# Single mutations in a minibinder against a bacterial GNAT acetyltransferase

The binder covers a continuous patch of its target, an acetyltransferase (GNAT) family protein from bacteria, built from a β-strand near the N-terminus, a helix, and nearby strand and loop residues. GNAT enzymes typically transfer an acetyl group from acetyl-CoA to a substrate. All structures and all changes in binding described here come from computation; no experiment has tested them.

Target sequence: MQSNLKIKLLADCPEYISPLAYLWFNELGKAWIPNASVERAKETYRTHANKDIMPMTFVAIYENKPIAMASLREDDGIGNHFSPYLGSLIVHPDYRRRGIGELLINLVKQQAKVMGHDKLYLIALDPTLPSWYTRLGWKYIGMDKLYHHPVTVMEIEL

Starting binder, a 63-residue minibinder: MTFEEAFEKIVSLSEEMNDRERKGALLVLALLQLKAPEEEAEFLSEVASEWFEESAKVEEENQ

In silico complex, binder last:
Amino acid sequence: MQSNLKIKLLADCPEYISPLAYLWFNELGKAWIPNASVERAKETYRTHANKDIMPMTFVAIYENKPIAMASLREDDGIGNHFSPYLGSLIVHPDYRRRGIGELLINLVKQQAKVMGHDKLYLIALDPTLPSWYTRLGWKYIGMDKLYHHPVTVMEIEL
Amino acid sequence: MTFEEAFEKIVSLSEEMNDRERKGALLVLALLQLKAPEEEAEFLSEVASEWFEESAKVEEENQ
Repeated sequence: MQSNLKIKLLADCPEYISPLAYLWFNELGKAWIPNASVERAKETYRTHANKDIMPMTFVAIYENKPIAMASLREDDGIGNHFSPYLGSLIVHPDYRRRGIGELLINLVKQQAKVMGHDKLYLIALDPTLPSWYTRLGWKYIGMDKLYHHPVTVMEIEL
Repeated sequence: MTFEEAFEKIVSLSEEMNDRERKGALLVLALLQLKAPEEEAEFLSEVASEWFEESAKVEEENQ
């Protein structure tokens, strides 16, 4: 059976909204987000499944399963005026450290550049992630809060 | 250029690529998939899986 690695916009594969909502919940939501639920995540990704406007979501699909996603969106819920943001960057644990996260980051960067932006922002909830983002060229610009969690705010030139 | 010609060129170049160049090629493959008709996107997805699976093998050897 031939393996494949497909890259799609979520708008073009809405059947993956449900499994991606479960992936988000298991890898990020239940640990960090108060009142997180799979049902709320499904609604979020329904609204993040756009083609030509933010928020929009790229999905990596391997052997017919969605294994990763990343979104380009106007904000990340922290009430500052930085925009746009890379958000919802999640890679299934079994497929980490194989370049998928970096691929999706680069797709979001390319899309933000095409839409006319000069910079892209992110927040990092996990305090171990900023060093990885720095190796990818992101710069620390400050700390903020999401709910009760300190987050690292970073930017990259496009 | 046909898809077969593009594939042959990509394979030839990949034998000379360093890690940064390989990541760039994978990005181009992903961008092409996003715009290509279904049959062409399926072919490109098969090419991308080979590079993705080779990356996993390299990581295992470097542990």

On the target, the strand contributes L5 to L9, the helix contributes I100 to Q110, and Q2, S3, N4, F58, Y62, I67, Y95, R97 and R98 complete the patch. The binder meets it with two helices. In helix 2, L26, L27, A30, L31 and L34 form a nonpolar stripe over target residues such as I7, L103 and L107, while K23 pairs with E102. In helix 3, E42 pairs with K6, S45 and S49 bond to the strand and the residues before it, and F52 fills a mostly nonpolar pocket. Helix 1 makes no steady contact in this starting model.

Each mutant below carries one mutation and is compared with the template, the best design so far. A mutation joins the template only if the mutant is predicted to bind better.

## 1. E59N

E59N is likely a setback, and a large one, so the template is unchanged. Residue 59 is near the end of binder helix 3, where the glutamate rests against target R97. The asparagine mutant yields no reliable pose, so its contacts cannot be compared. Asparagine is shorter and uncharged, and the loss of a negative charge beside an arginine probably contributes.

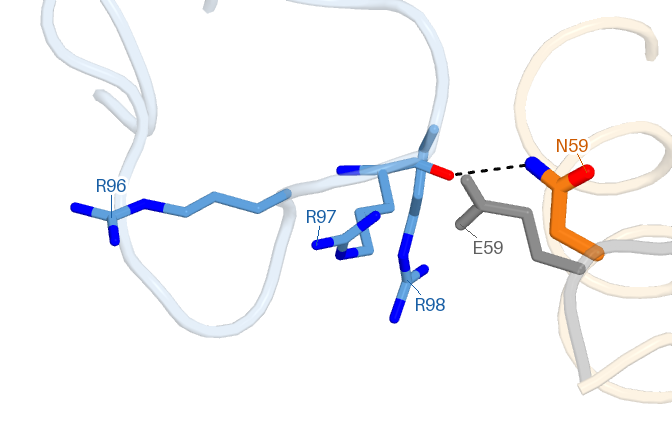
E59N on the binder, with target residues R96, R97 and R98; the old side chain is gray, the new one orange and the target blue. Here and below, any dashes link polar atoms that lie close in one sampled model; the description keeps to bonds found in a majority of the models.

## 2. F52L

Our model estimates that F52L strongly diminishes binding, and the template keeps its phenylalanine. F52, in binder helix 3, reaches target residues L5, Y62, I67, Y95, R98 and I100, more than any other binder side chain. With leucine the model no longer settles on a dependable pose. Leucine is still nonpolar but smaller and not aromatic, so it probably fills this pocket less well.

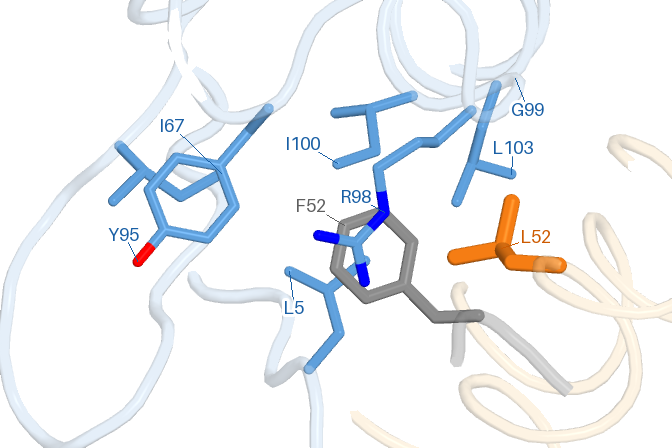
F52L on the binder, with target residues L5, I67, Y95, R98, G99, I100 and L103.

## 3. S55N

Binding after S55N is much weaker, according to the prediction, and the mutation is dropped. S55 lies in helix 3 and makes only marginal contact with target R98. The asparagine mutant gives no trustworthy pose. Asparagine is bulkier than serine, which may crowd this edge, but so slight a contact does not really explain so large a loss.

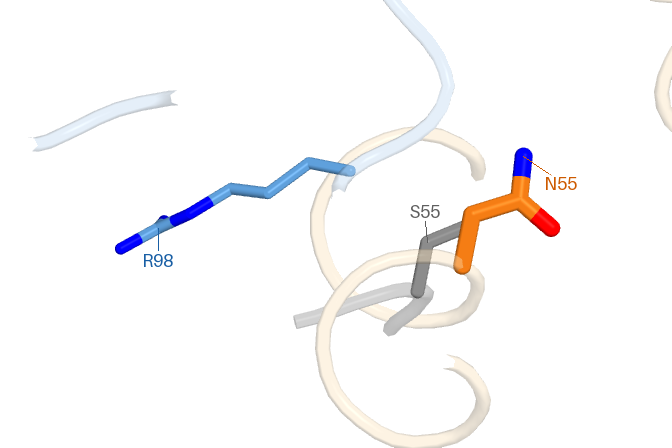
S55N on the binder, with target residue R98.

## 4. E53R

Computed scoring of E53R against the target places it far below the template, which stays as it is. In helix 3, E53 hydrogen-bonds to target S3 and Y62 and lies against Y62, though its negative charge is also close to target E63. An arginine might be thought to suit E63, yet the mutant has no well-defined pose. The longer, positively charged side chain probably does not fit where the glutamate sat.

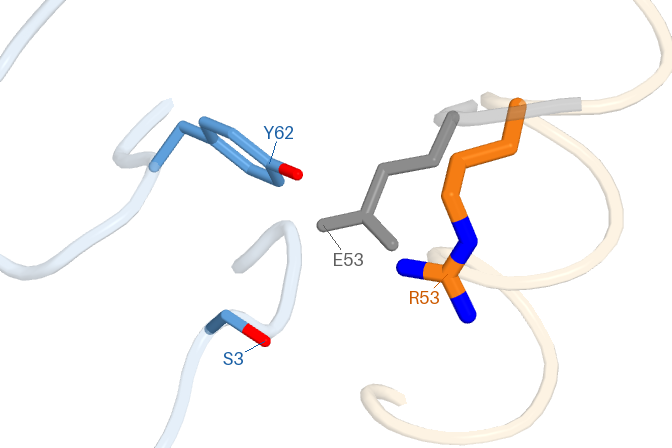
E53R on the binder, with target residues S3 and Y62.

## 5. E54Y

For the E54Y mutant, we'd expect binding to be stronger than the template's, so Y54 is carried forward. Residue 54 is in helix 3 but touches no target residue steadily, either as glutamate or as tyrosine. Elsewhere, the model loses the hydrogen bond from S49 to the backbone of target S3 and the contact between E59 and target R97. These changes do not explain a gain, and its cause remains open.

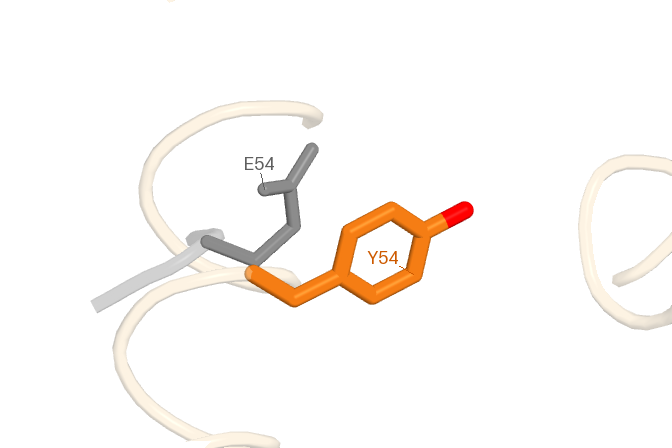
E54Y on the binder, with no target residue close enough to be drawn.

## 6. E53T

E53T is likely a wash, and the template, now with Y54, keeps E53. In this template E53 hydrogen-bonds to target Y62 and lies against it, with target E63 still close by. Threonine only grazes Y62. The lost hydrogen bond may be offset by removing one of two neighboring negative charges, which would fit the even result.

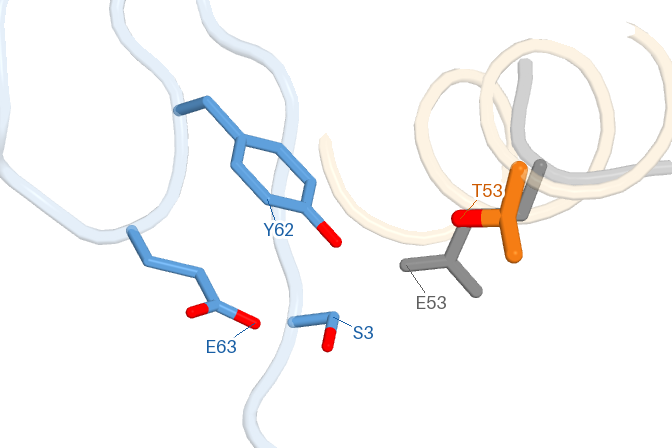
E53T on the binder, with target residues S3, Y62 and E63.

## 7. A48I

Our model estimates that A48I diminishes binding, and A48 is retained. This helix 3 residue brushes target L5 both as alanine and as isoleucine, so the difference appears around it. S45 and S49 gain side-chain hydrogen bonds to the backbone of L5, and F52 reaches L103. In exchange, Q33 loses its bond to the L5 backbone, and S45 loses both its backbone pairing with L5 and its contact with K6. The bulkier isoleucine probably disturbs the fit against the strand.

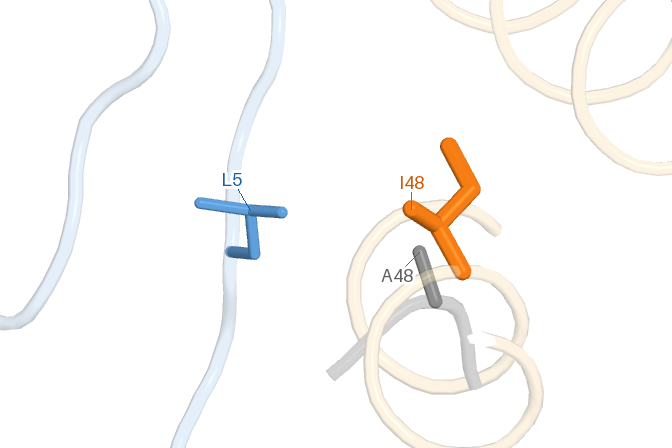
A48I on the binder, with target residue L5.

## 8. K23D

Binding after K23D is predicted to be much weaker, and the template keeps its lysine. K23, in binder helix 2, forms a salt bridge with target E102 and lies against it. The aspartate mutant gives no pose that can be relied on. The likely reason is charge: an attractive pair becomes two negative groups facing each other.

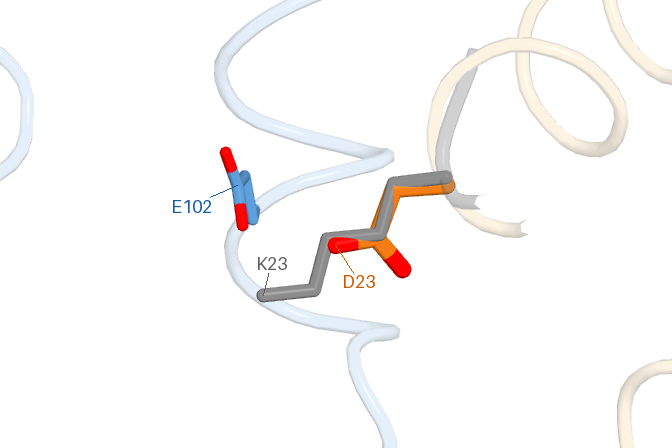
K23D on the binder, with target residue E102.

## 9. S14R

Computed scoring of S14R against the target places it above the template, and R14 is carried forward. Residue 14 is in helix 1, and neither the serine nor the arginine makes a steady contact with the target. No other contact changes either, so the model offers no interface explanation for the gain.

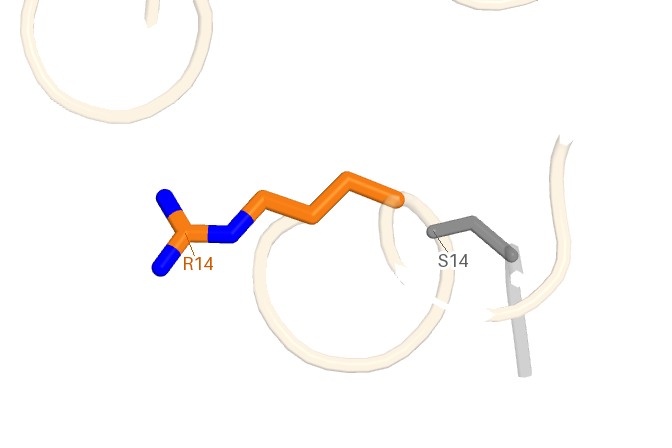
S14R on the binder, with no target residue close enough to be drawn.

## 10. F3K

For the F3K mutant, we'd expect binding to be stronger than the template's, so K3 joins Y54 and R14. Residue 3, at the start of helix 1, has no steady target contact as phenylalanine or as lysine. The one recorded difference is in helix 3, where S49 gains a hydrogen bond to target S3. That may help, but how a change at residue 3 would bring it about is unclear.

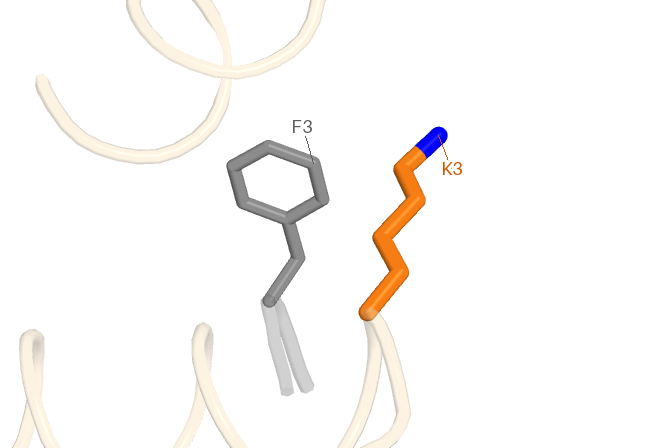
F3K on the binder, with no target residue close enough to be drawn.

## 11. L34A

L34A is likely a large setback, and L34 remains in the template. This leucine, in helix 2, lies against target I7, K8 and F58. With alanine the model finds no convincing pose. Alanine is also nonpolar but much smaller, so it probably leaves part of the space beside I7 and F58 unfilled.

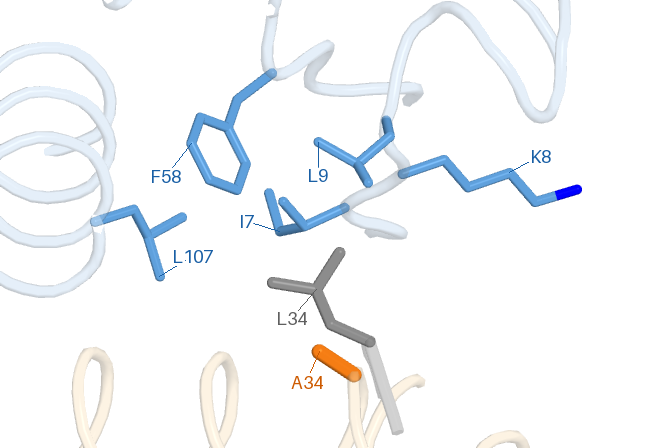
L34A on the binder, with target residues I7, K8, L9, F58 and L107.

## 12. E46L

Our model estimates that E46L strongly diminishes binding, and E46 is kept. In helix 3, E46 rests against target Q2, a polar residue. The leucine mutant has no dependable pose. Leucine is nonpolar and uncharged, so it is probably a poor partner for this polar part of the target.

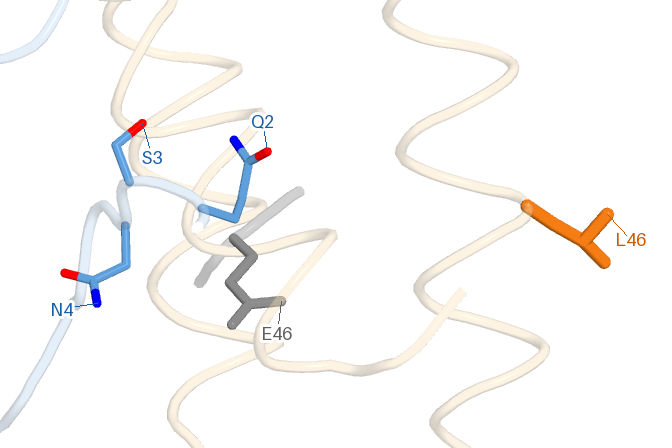
E46L on the binder, laid onto the earlier design's pose, with target residues Q2, S3 and N4.

## 13. E42Y

Binding after E42Y is far weaker in the prediction, and the template does not change. E42, early in helix 3, forms a salt bridge with target K6 and a hydrogen bond with target N4. Y42 makes no steady contact. Nearby, S45 loses its backbone pairing with L5, E46 its contact with Q2 and A48 its contact with L5. Tyrosine has no negative charge to offer K6, which probably accounts for part of the loss.

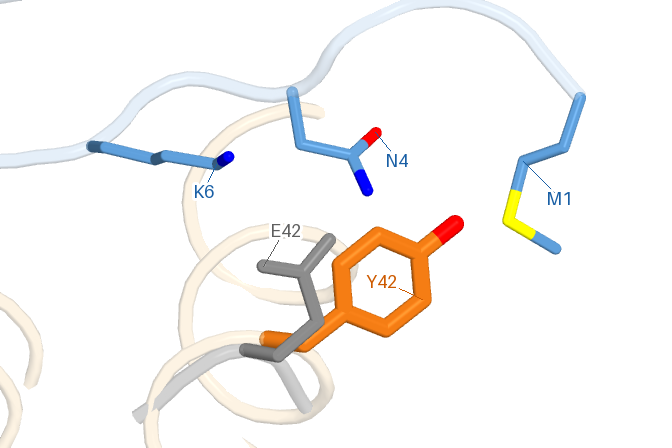
E42Y on the binder, with target residues M1, N4 and K6.

## 14. L34N

Computed scoring of L34N against the target places it far below the template, so L34 stays. The leucine's partners are target I7, K8 and F58, and the asparagine mutant has no reliable pose. Asparagine is close to leucine in size but polar, so the mismatch is probably one of polarity. Together with L34A, this suggests that the position needs both bulk and a nonpolar surface.

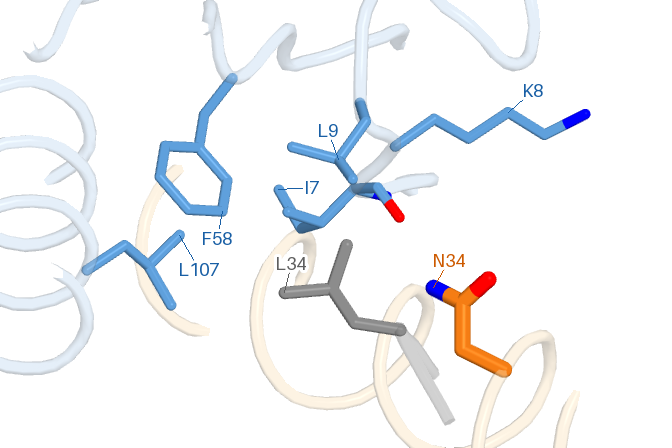
L34N on the binder, laid onto the earlier design's pose, with target residues I7, K8, L9, F58 and L107.

## 15. S45A

For the S45A mutant, we'd expect binding to be far weaker than the template's, and S45 is retained. In helix 3, S45 pairs backbone to backbone with target L5 and lies against target K6. No confident placement emerges for the alanine mutant. Alanine lacks serine's hydroxyl, which may matter beside K6, but it could in principle keep the backbone pairing, so the size of the loss is not fully explained.

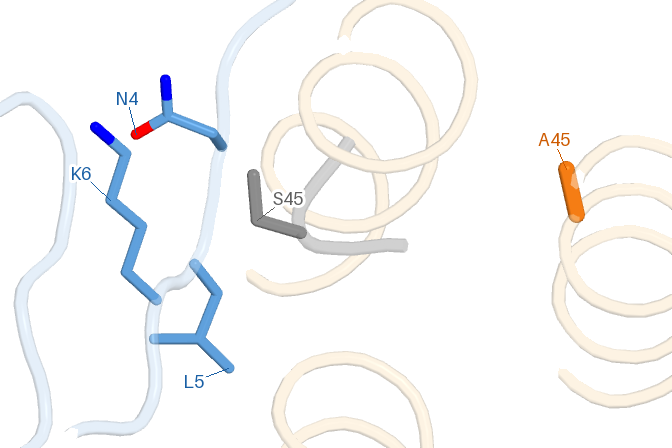
S45A on the binder, laid onto the earlier design's pose, with target residues N4, L5 and K6.

## 16. E46P

E46P is likely a setback, and the template keeps E46. The glutamate's contact with target Q2 gives way to a slight touch on S3 and N4. S45 gains a contact with N4, while E42 loses its hydrogen bond to the same residue. Proline removes the charge, as leucine does, and also tends to disrupt helices. Why leucine is predicted to do more harm than proline is not clear from the contacts.

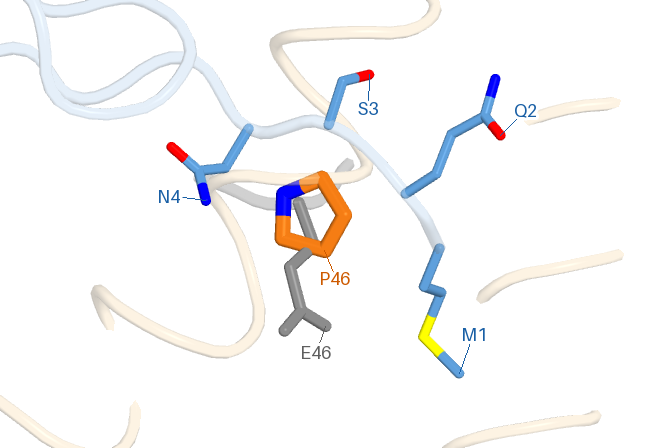
E46P on the binder, with target residues M1, Q2, S3 and N4.

## 17. S49T

Our model estimates that S49T strongly diminishes binding, and S49 remains. The serine, in helix 3, hydrogen-bonds to target S3 and its backbone and lies against S3, N4 and L5. Threonine touches only N4 and bonds instead to the backbone of L5. Q33, E42 and S45 also lose hydrogen bonds to the strand region. Threonine keeps the hydroxyl, so its extra methyl group is the probable source of the misfit.

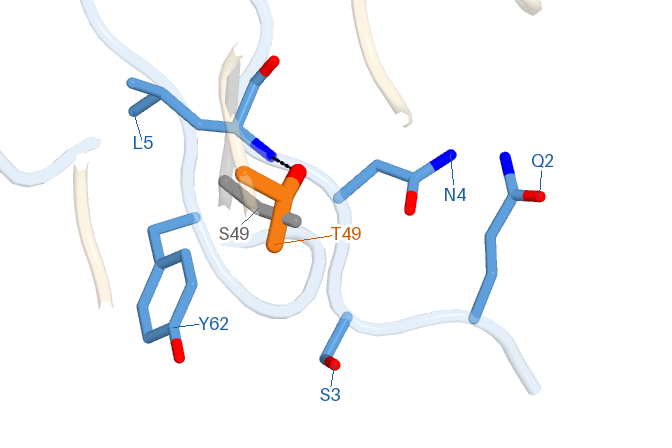
S49T on the binder, with target residues Q2, S3, N4, L5 and Y62.

## The final design

The best design carries F3K, S14R and E54Y, and is predicted to bind far better than the starting one. Its modelled interface is confident and keeps the original contacts almost intact. It also shows F7 against target Q2 and a hydrogen bond from E50 to Q2.

Final binder sequence: MTKEEAFEKIVSLREEMNDRERKGALLVLALLQLKAPEEEAEFLSEVASEWFEYSAKVEEENQ

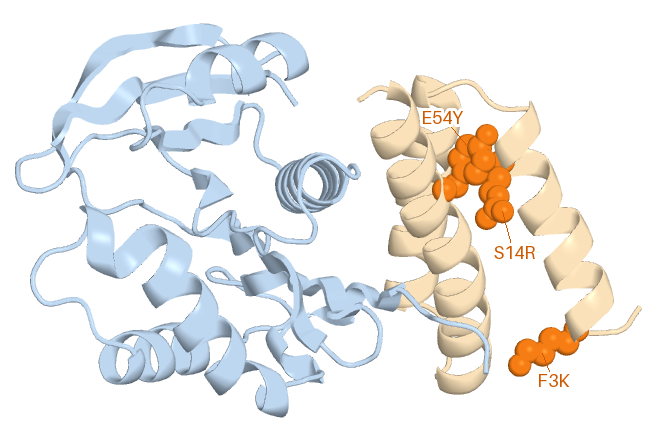
The whole final complex, with the target pale blue, the binder pale orange and the side chains that differ from the start shown as orange spheres.

## What this target wants from a binder

The predictions favor a nonpolar core flanked by matched charges. L34 should stay large and nonpolar, since both a smaller and a polar replacement fail there, and F52 should stay aromatic, although leucine is the only alternative tried. L26, L27, A30 and L31 extend the nonpolar contact over the target helix, but no mutation tests them.

Charge matters at the edges. Position 23 favors a positive side chain facing E102, and position 42 a negative one facing K6. E46 and E59 are also best left as glutamate among the residues tried. Position 53 tolerates threonine but not arginine.

Against the strand and the residues before it, small side chains are favored: serine at 45 and 49, and alanine at 48. Even modest added bulk is predicted to cost binding at 48 and 49, and possibly at 55.

The three gains, at positions 3, 14 and 54, lie outside the direct contacts. They suggest that such positions are worth exploring, but the contacts do not show why these mutations help.